# Changing a nanobody against a GFA family protein

The target is a GFA family protein from Alphaproteobacteria.

Target sequence: MTEVTCHCGAVHLTVPQAPTEVTECNCSVCRRLGARWAYYTPSEVSVAQVGSTHPYVWGDRMLAFHRCRRCGCVTHWQSLSVQPRMAINARMIDGLDWTKVRIRQFDGDKTWAYLETPGGEAHIA

Starting nanobody, numbered sequentially along the chain: QVQLVESGGGLVQAGGSLRLSCAASGSISSISIEGWYRQAPGKERELVAAIIIEYGETYYADSVKGRFTISRDNAKNTVYLQMNSLKPEDTAVYYCAALDVTTLKFYWGQGTQVTVSS

The predicted pose of the binder on its target:
């Protein structure tokens, strides 16, 4: 079990295991958040703190970004589409060893596709 | 448990209007977003409009902007979709949905058919 918490502790989620891969999206919301998204199905995510978040839905109307009502941290998003998709902000995981996490760059601003890194993979914490 | 009941669907001529209603009941205190979705035969279900309950901010798919309006009566726990200037391509089953922030689950209504004839 891996714990996902906002800075003040009011928003507390758990997931089965720490992520080994995260996504940095360059769209206008995500670049301002500085978020590193780890994908889980909604059934994999348990909510420990009830009623602690406030959603922000932006532009593409596909994603609801949940932010802590007290400290403002964005802990997760959920897709408003029928296909169950959500992501946890892995920056909310204390003690994550970033040297063991693949960080992928996603072009959410224009192409809606991952940006490939020539010559192989690098894990930057 | 959250129950969502839609009403107001039907057959209408192109250029006409319909108003859909969705009444929510049950454990609704943690519902943060309500929306309308639609599914035409052979197509995926898609978001039409959404409303953030707390402050009333609304969102629309590009295909319906300027024609459809989502609104909510907080006293009745009812969300509405006013559909004006209807086109044959708006023909679909329309579903009400609600997002519960405490369980991360979507709740769905049974759907209501909207048919727009030319």
């Amino acid at each position: 079990m891996t714990e996902v918490t906002c800075h003040c502790g009011a928003v507390h989620l758990t997931v089965p295991q720490a992520p080994t891969e995260v996504t940095e999206c360059n769209c206008s919301v995500c670049r301002r958040l500085g978020a590193r998204w780890a994908y889980y199905t909604p059934s994999e995510v348990s909510v420990a703190q009830v009623g602690s978040t406030h959603p922000y839905v932006w532009g593409d109307r596909m994603l609801a970004f949940h932010r802590c009502r007290r400290c403002g941290c964005v802990t997760h998003w959920q897709s408003l589409s029928v296909q169950p998709r959500m992501a946890i902000n892995a920056r909310m995981i204390d003690g994550l060893d970033w040297t063991k996490v693949r960080i992928r760059q996603f072009d959410g601003d224009k192409t809606w596709a991952y940006l490939e890194t020539p010559g192989g993979e690098a894990h930057i914490a | 448990q959250v129950q969502l009941v839609e009403s107001g669907g039907g057959l209408v001529q192109a250029g006409g209007s319909l108003r859909l209603s969705c009444a929510a009941s049950g454990s609704i205190s943690s519902i943060s977003i309500e929306g309308w979705y639609r599914q035409a035969p052979g197509k995926e279900r898609e978001l039409v409009a959404a409303i953030i309950i707390e402050y009333g901010e609304t969102y629309y798919a590009d295909s319906v902007k300027g024609r459809f309006t989502i609104s909510r009566d907080n006293a009745k726990n009812t969300v509405y979709l006013q559909m004006n200037s209807l086109k044959p391509e708006d023909t679909a089953v329309y579903y009400c949905a609600a997002l519960d922030v405490t369980t991360l689950k979507f709740y769905w209504g049974q759907g209501t058919q909207v048919t727009v004839s030319s």

All structures and effects on binding described here are computed, not measured.

## Y to N at position 59

The first variant changes Y to N at position 59 in the binder's CDR2, where the tyrosine rests against target V57. It ranks about the same as the starting design, which remains the current lead.

N59 touches target V57 and M62, while binder Y55 gains hydrogen bonds to target H54 and R67. An aromatic ring seems dispensable at position 59.

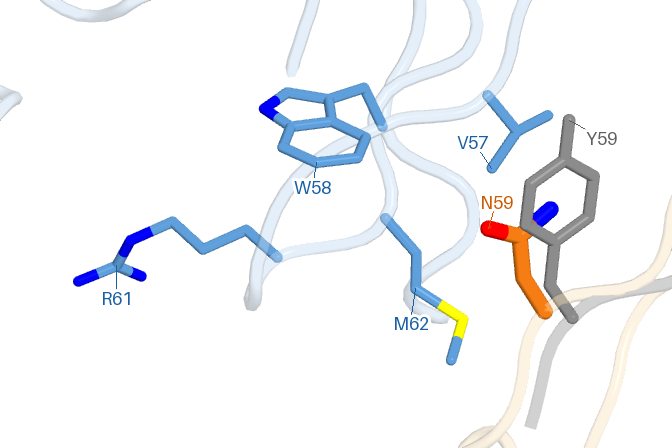
Y to N at position 59 beside target V57, W58, R61 and M62, with the old side chain gray, the new one orange and target residues blue. Throughout, dashed lines are the polar contacts of just the one model drawn; the text follows the consensus of the predictions, so the two can differ.

## I to P at position 33 and L to V at position 104

Binder I33, in CDR1, lies against target P55 and L80. Binder L104, in CDR3, nestles among target V45, V47, Q78 and M86, and its backbone hydrogen-bonds to Q78. Changing them to P and V gives a variant that ranks far worse.

No reliable binding pose emerges. Proline may distort CDR1, or valine may be too short for the largely hydrophobic patch, but the two effects cannot be separated.

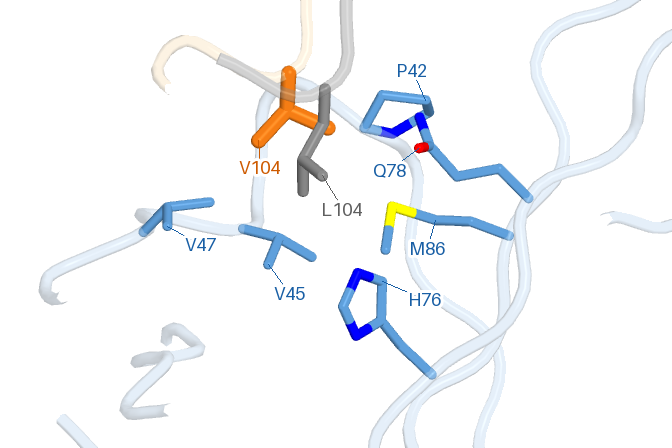
L to V at position 104, overlaid on the earlier design's pose, with target P42, V45, V47, H76, Q78 and M86.

## S to T at position 30

Binder S30, in CDR1, has no lasting contact with the target. Changing it to T leaves predicted affinity essentially unchanged, so the serine stays. Threonine also makes no consistent contact, which probably explains why its extra methyl group matters so little.

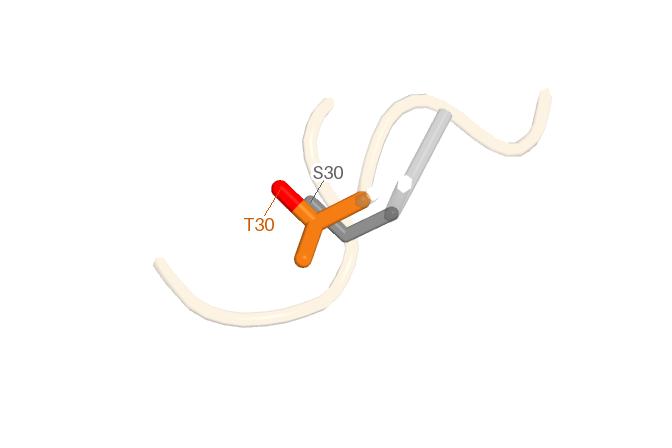
S to T at position 30, with no target residue near enough to draw.

## Y to D at position 55

In CDR2, binder Y55 leans on H54 in a target strand. Replacing it with D is expected to enhance affinity, and this variant becomes the current lead.

D55 hydrogen-bonds to H54. Elsewhere, binder F106 picks up target Q83 and binder R45 loses target V82. A short, acidic hydrogen-bond acceptor may suit the histidine and nearby target R67 better than a bulky ring does.

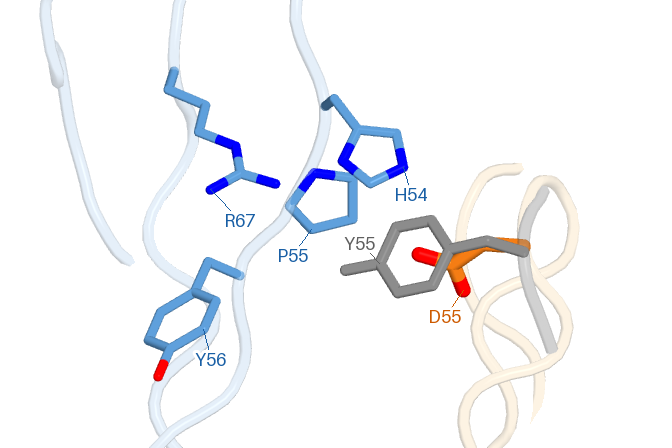
Y to D at position 55, with target H54, P55, Y56 and R67.

## L to Y at position 99 and K to Q at position 105

Both changes fall in the binder's CDR3. L99 only grazes target H66 and Q78, and K105 makes no regular contact. The variant with Y99 and Q105 ranks better and takes over as the current lead, keeping D55.

Y99 packs against H66 and Q78, and Q105 brushes P42 and S43 in a target helix. Binder F106 gains contact with Q78, while binder L104 loses both its packing and its backbone hydrogen bond there. Fuller packing at 99 could help, as could removing the charge at 105, but neither change is tested alone.

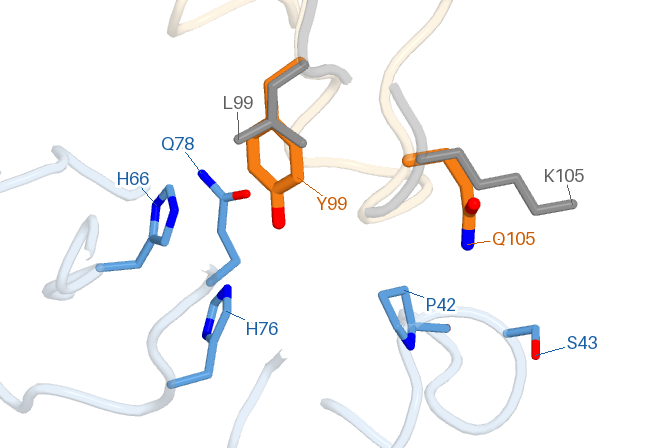
L to Y at position 99 and K to Q at position 105, with target P42, S43, H66, H76 and Q78.

## Y to S at position 59

In the current lead, binder Y59 covers target V57 and M62. With S in its place, the nanobody is predicted to bind more weakly.

S59 makes only glancing contact with target V57 and G59, and binder I33 loses target L80. Since asparagine was tolerated, the likely problem is that serine is too short to cover this hydrophobic surface.

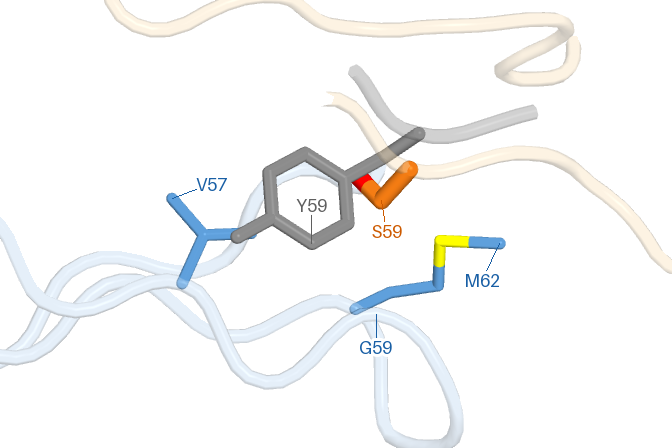
Y to S at position 59, with target V57, G59 and M62.

## E to Q at position 54

Binder E54, in CDR2, rests on target H54 and forms a salt bridge with target R69. Changing it to the uncharged Q makes no real difference to the ranking, and the current lead keeps E54.

Q54 packs against H54 and R69 and hydrogen-bonds to the backbone of target T53. These contacts may make up for the missing salt bridge.

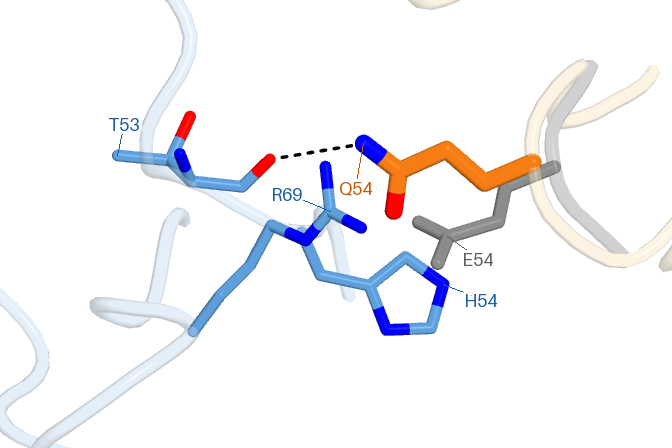
E to Q at position 54, with target T53, H54 and R69.

## Y to R at position 59 and T to R at position 103

This variant puts arginine in place of binder Y59, which touches target V57 and M62, and of CDR3 residue T103, which has no stable partner. The pair is expected to reduce affinity.

R59 keeps both contacts and adds a hydrogen bond to the V57 backbone. R103 skims target V47, and binder F106 loses target Q78. Positive charge beside hydrophobic residues may be costly, though either arginine could be responsible.

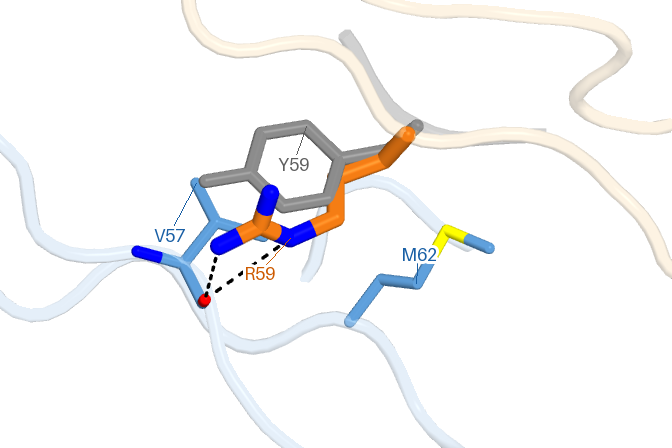
Y to R at position 59, with target V57 and M62.

## T to I at position 102

Binder T102, in CDR3, sits against V50 in a target loop. The change to I ranks worse.

Isoleucine touches the same valine, so the contacts do not explain the drop. Threonine's smaller size or its hydroxyl may suit this spot.

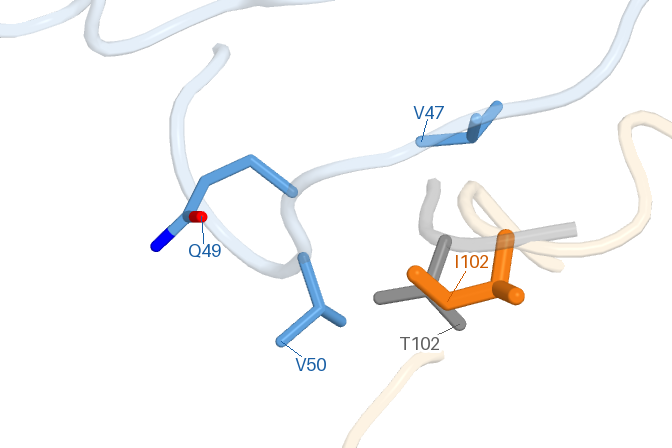
T to I at position 102, with target V47, Q49 and V50.

## D to P at position 55 and F to I at position 106

Binder D55 touches target H54 only lightly in the current lead, while F106, in CDR3, packs against target Q78 and L80. Changed to P and I respectively, they give a variant predicted to bind far more weakly.

Binder P55 stays in faint contact with H54, and binder E54 gains a backbone hydrogen bond to that histidine. I106 merely grazes target Q78, S79 and S81, while binder Y99 shifts from target H66 and Q78 to L80. Losing the ring at 106 may unsettle CDR3, but the proline in CDR2 could also contribute.

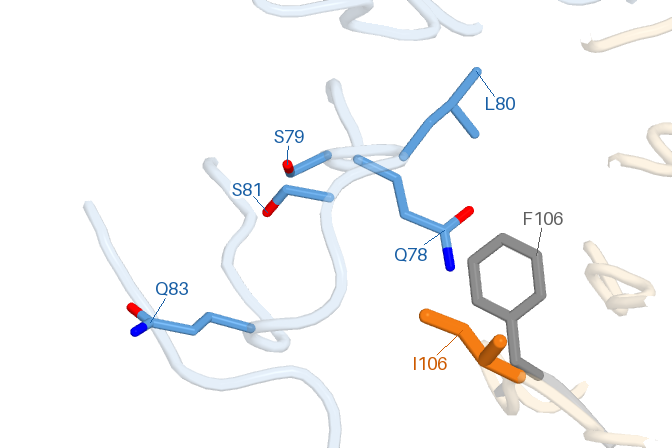
F to I at position 106, with target Q78, S79, L80, S81 and Q83.

## Y to F at position 99

Binder Y99 lies against target H66 and Q78. Changing it to F, which removes only the hydroxyl, is expected to reduce affinity.

F99 keeps both partners, leaving no clear cause in the contacts. If a ring sits beside these polar residues, a polar tip may make it more compatible.

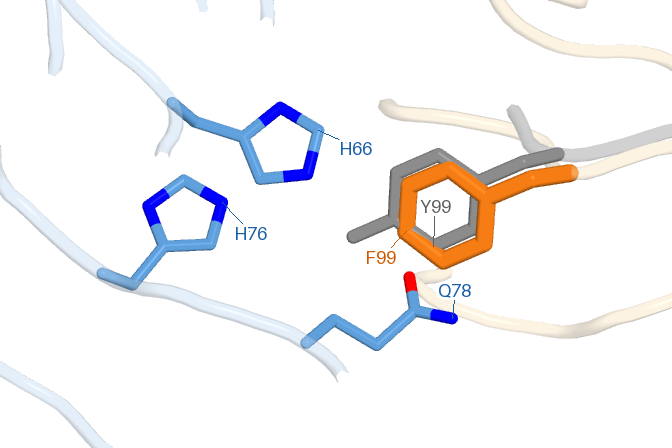
Y to F at position 99, with target H66, H76 and Q78.

## Q to N at position 105

Binder Q105 just reaches target P42 and S43. The variant with the shorter N ranks about level with the current lead, which retains Q105. N105 brushes only P42, suggesting that the light contact with S43 contributes little.

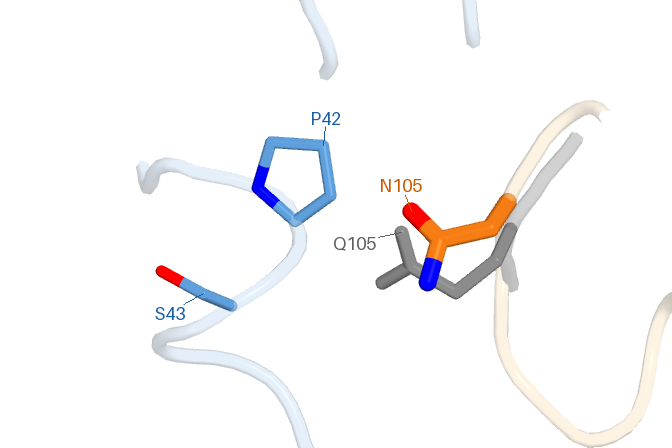
Q to N at position 105, with target P42 and S43.

## Y to P at position 99

Here binder Y99, with its ring against target H66 and Q78, changes to P. The variant is predicted to bind far more tightly and becomes the current lead, retaining D55 and Q105.

P99 itself only grazes target Q78 and L80, but contacts shift along CDR3. Binder V101 now packs on target V50, and binder T102 packs on target V47 and forms a backbone-to-backbone hydrogen bond with it. Binder L104 gives up V47, and F106 gives up Q78. Proline restricts backbone rotation, so it probably holds CDR3 in a shape that fits this target loop.

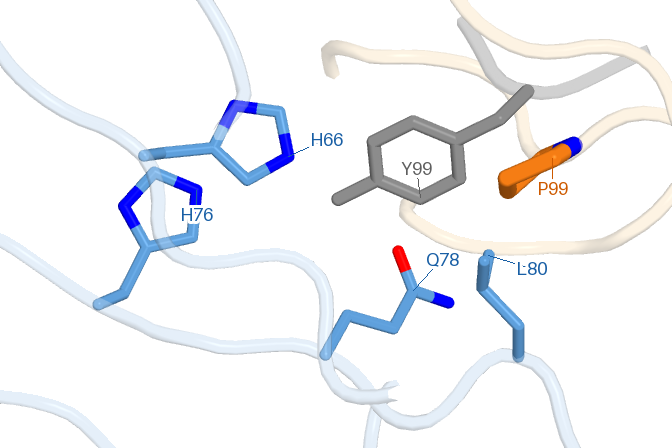
Y to P at position 99, with target H66, H76, Q78 and L80.

## S to R at position 29 and P to L at position 99

Binder S29, in CDR1, lightly touches target V50, and P99 lightly touches target Q78 and L80. Changing S29 to R and returning position 99 to L ranks far worse.

R29 finds no consistent partner. L99 packs on Q78 and binder L104 regains target V47, but binder V101 loses target V50, T102 loses its backbone bond to V47, and S32 loses target P55. This reversal supports a shaping role for proline, although R29 may share the responsibility.

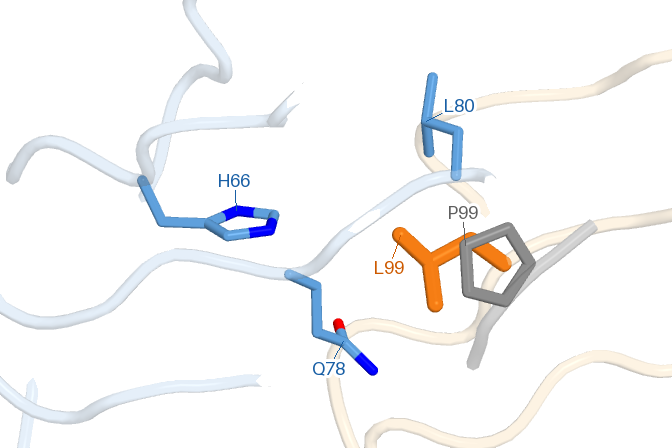
P to L at position 99, with target H66, Q78 and L80.

## T to I at position 102, alongside P99

Binder T102 now touches target V47, Q49 and V50, with its backbone bonded to V47. Changing it to I in this setting is expected to reduce affinity.

I102 preserves all these contacts, so they again offer no explanation. The same result in both CDR3 arrangements suggests a preference for a small or polar side chain.

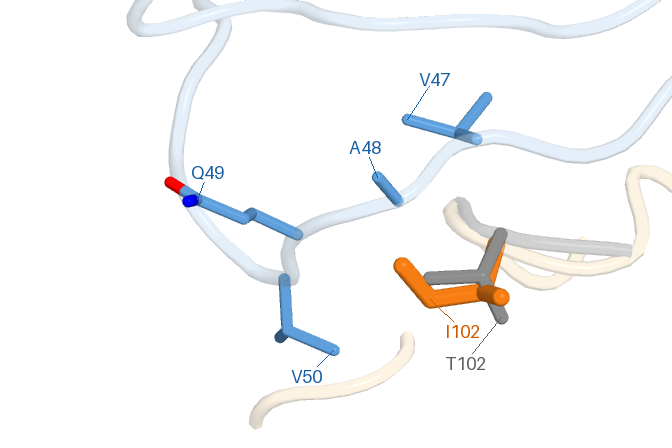
T to I at position 102, with target V47, A48, Q49 and V50.

## V to M at position 101 and T to F at position 102

Binder V101 rests on target V50, and T102 lies along target V47, Q49 and V50. With the larger M and F at these CDR3 positions, the nanobody is predicted to bind more weakly.

M101 only skims V47. F102 keeps the backbone bond and packs against target V47, A48 and Q49, so neither residue packs on V50. Extra bulk at either position may spoil the fit against this loop.

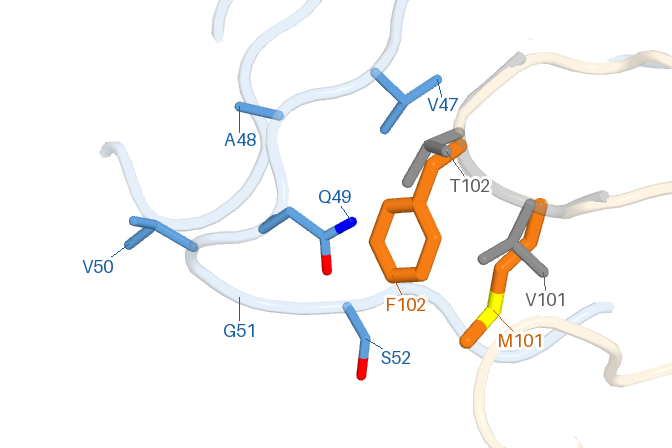
T to F at position 102 and V to M at position 101, with target V47, A48, Q49, V50, G51 and S52.

## S to L at position 29

Binder S29 has just a faint contact with target V50. Changing it to L has no appreciable effect on predicted affinity, and the current lead stands. Leucine also only brushes V50, probably sitting too far out to bury much surface.

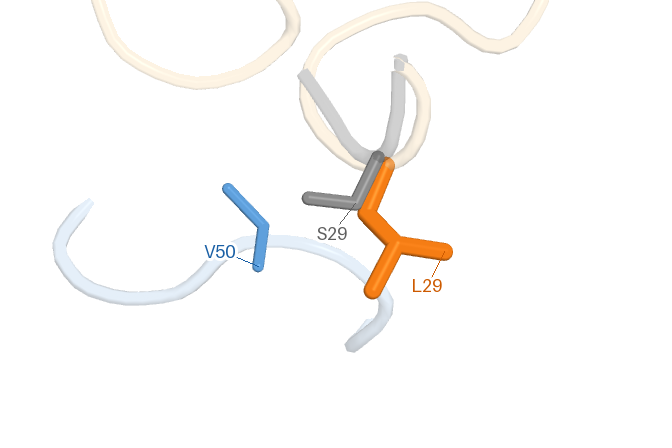
S to L at position 29, with target V50.

## What this target wants from a binder

The best design carries three changes from the start: Y to D at position 55, L to P at position 99 and K to Q at position 105. It ranks far better than the starting nanobody, and its interface is predicted with confidence.

Final sequence: QVQLVESGGGLVQAGGSLRLSCAASGSISSISIEGWYRQAPGKERELVAAIIIEDGETYYADSVKGRFTISRDNAKNTVYLQMNSLKPEDTAVYYCAAPDVTTLQFYWGQGTQVTVSS

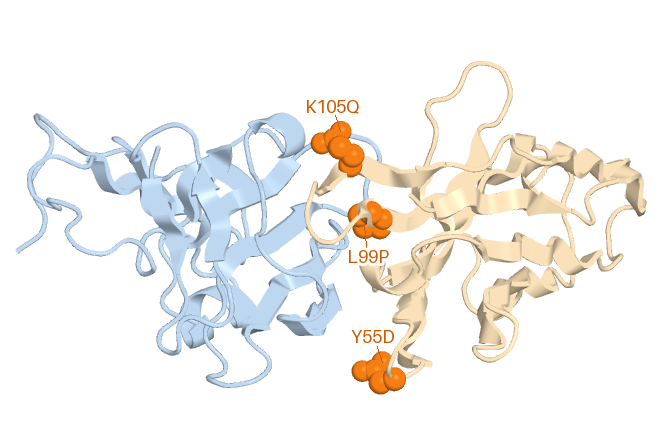
The final complex, with the target pale blue, the binder pale orange and the side chains that differ from the start as orange spheres.

The predictions favor a CDR3 with proline at 99, which appears to set the compact V101 and T102 against the target loop from V47 to V50. Binder L104 supplies hydrophobic packing on target P42, V45, Q78 and M86, plus a backbone hydrogen bond to Q78. Either Q or N serves at binder position 105.

Around target L80 and V82, the modelled interface relies on large, mostly hydrophobic or aromatic side chains. Binder I33, Y37, L47 and F106 surround L80, with Y37 also hydrogen-bonding to its backbone, while binder Y37, R45 and W108 meet V82. Binder S32, I33, I52 and Y59 cover the target strand at P55 and V57.

Near target H54 and R69, the predictions favor polar side chains: D at binder position 55, and E or Q at 54. Position 59 accepts Y or N, and the single changes at 29 and 30 matter little.

The predictions argue against S at binder position 59, F at 99 and I at 102. They also disfavor the paired changes that shrink L104 or F106, add arginine, or enlarge V101 and T102, though those variants cannot assign the loss to one residue.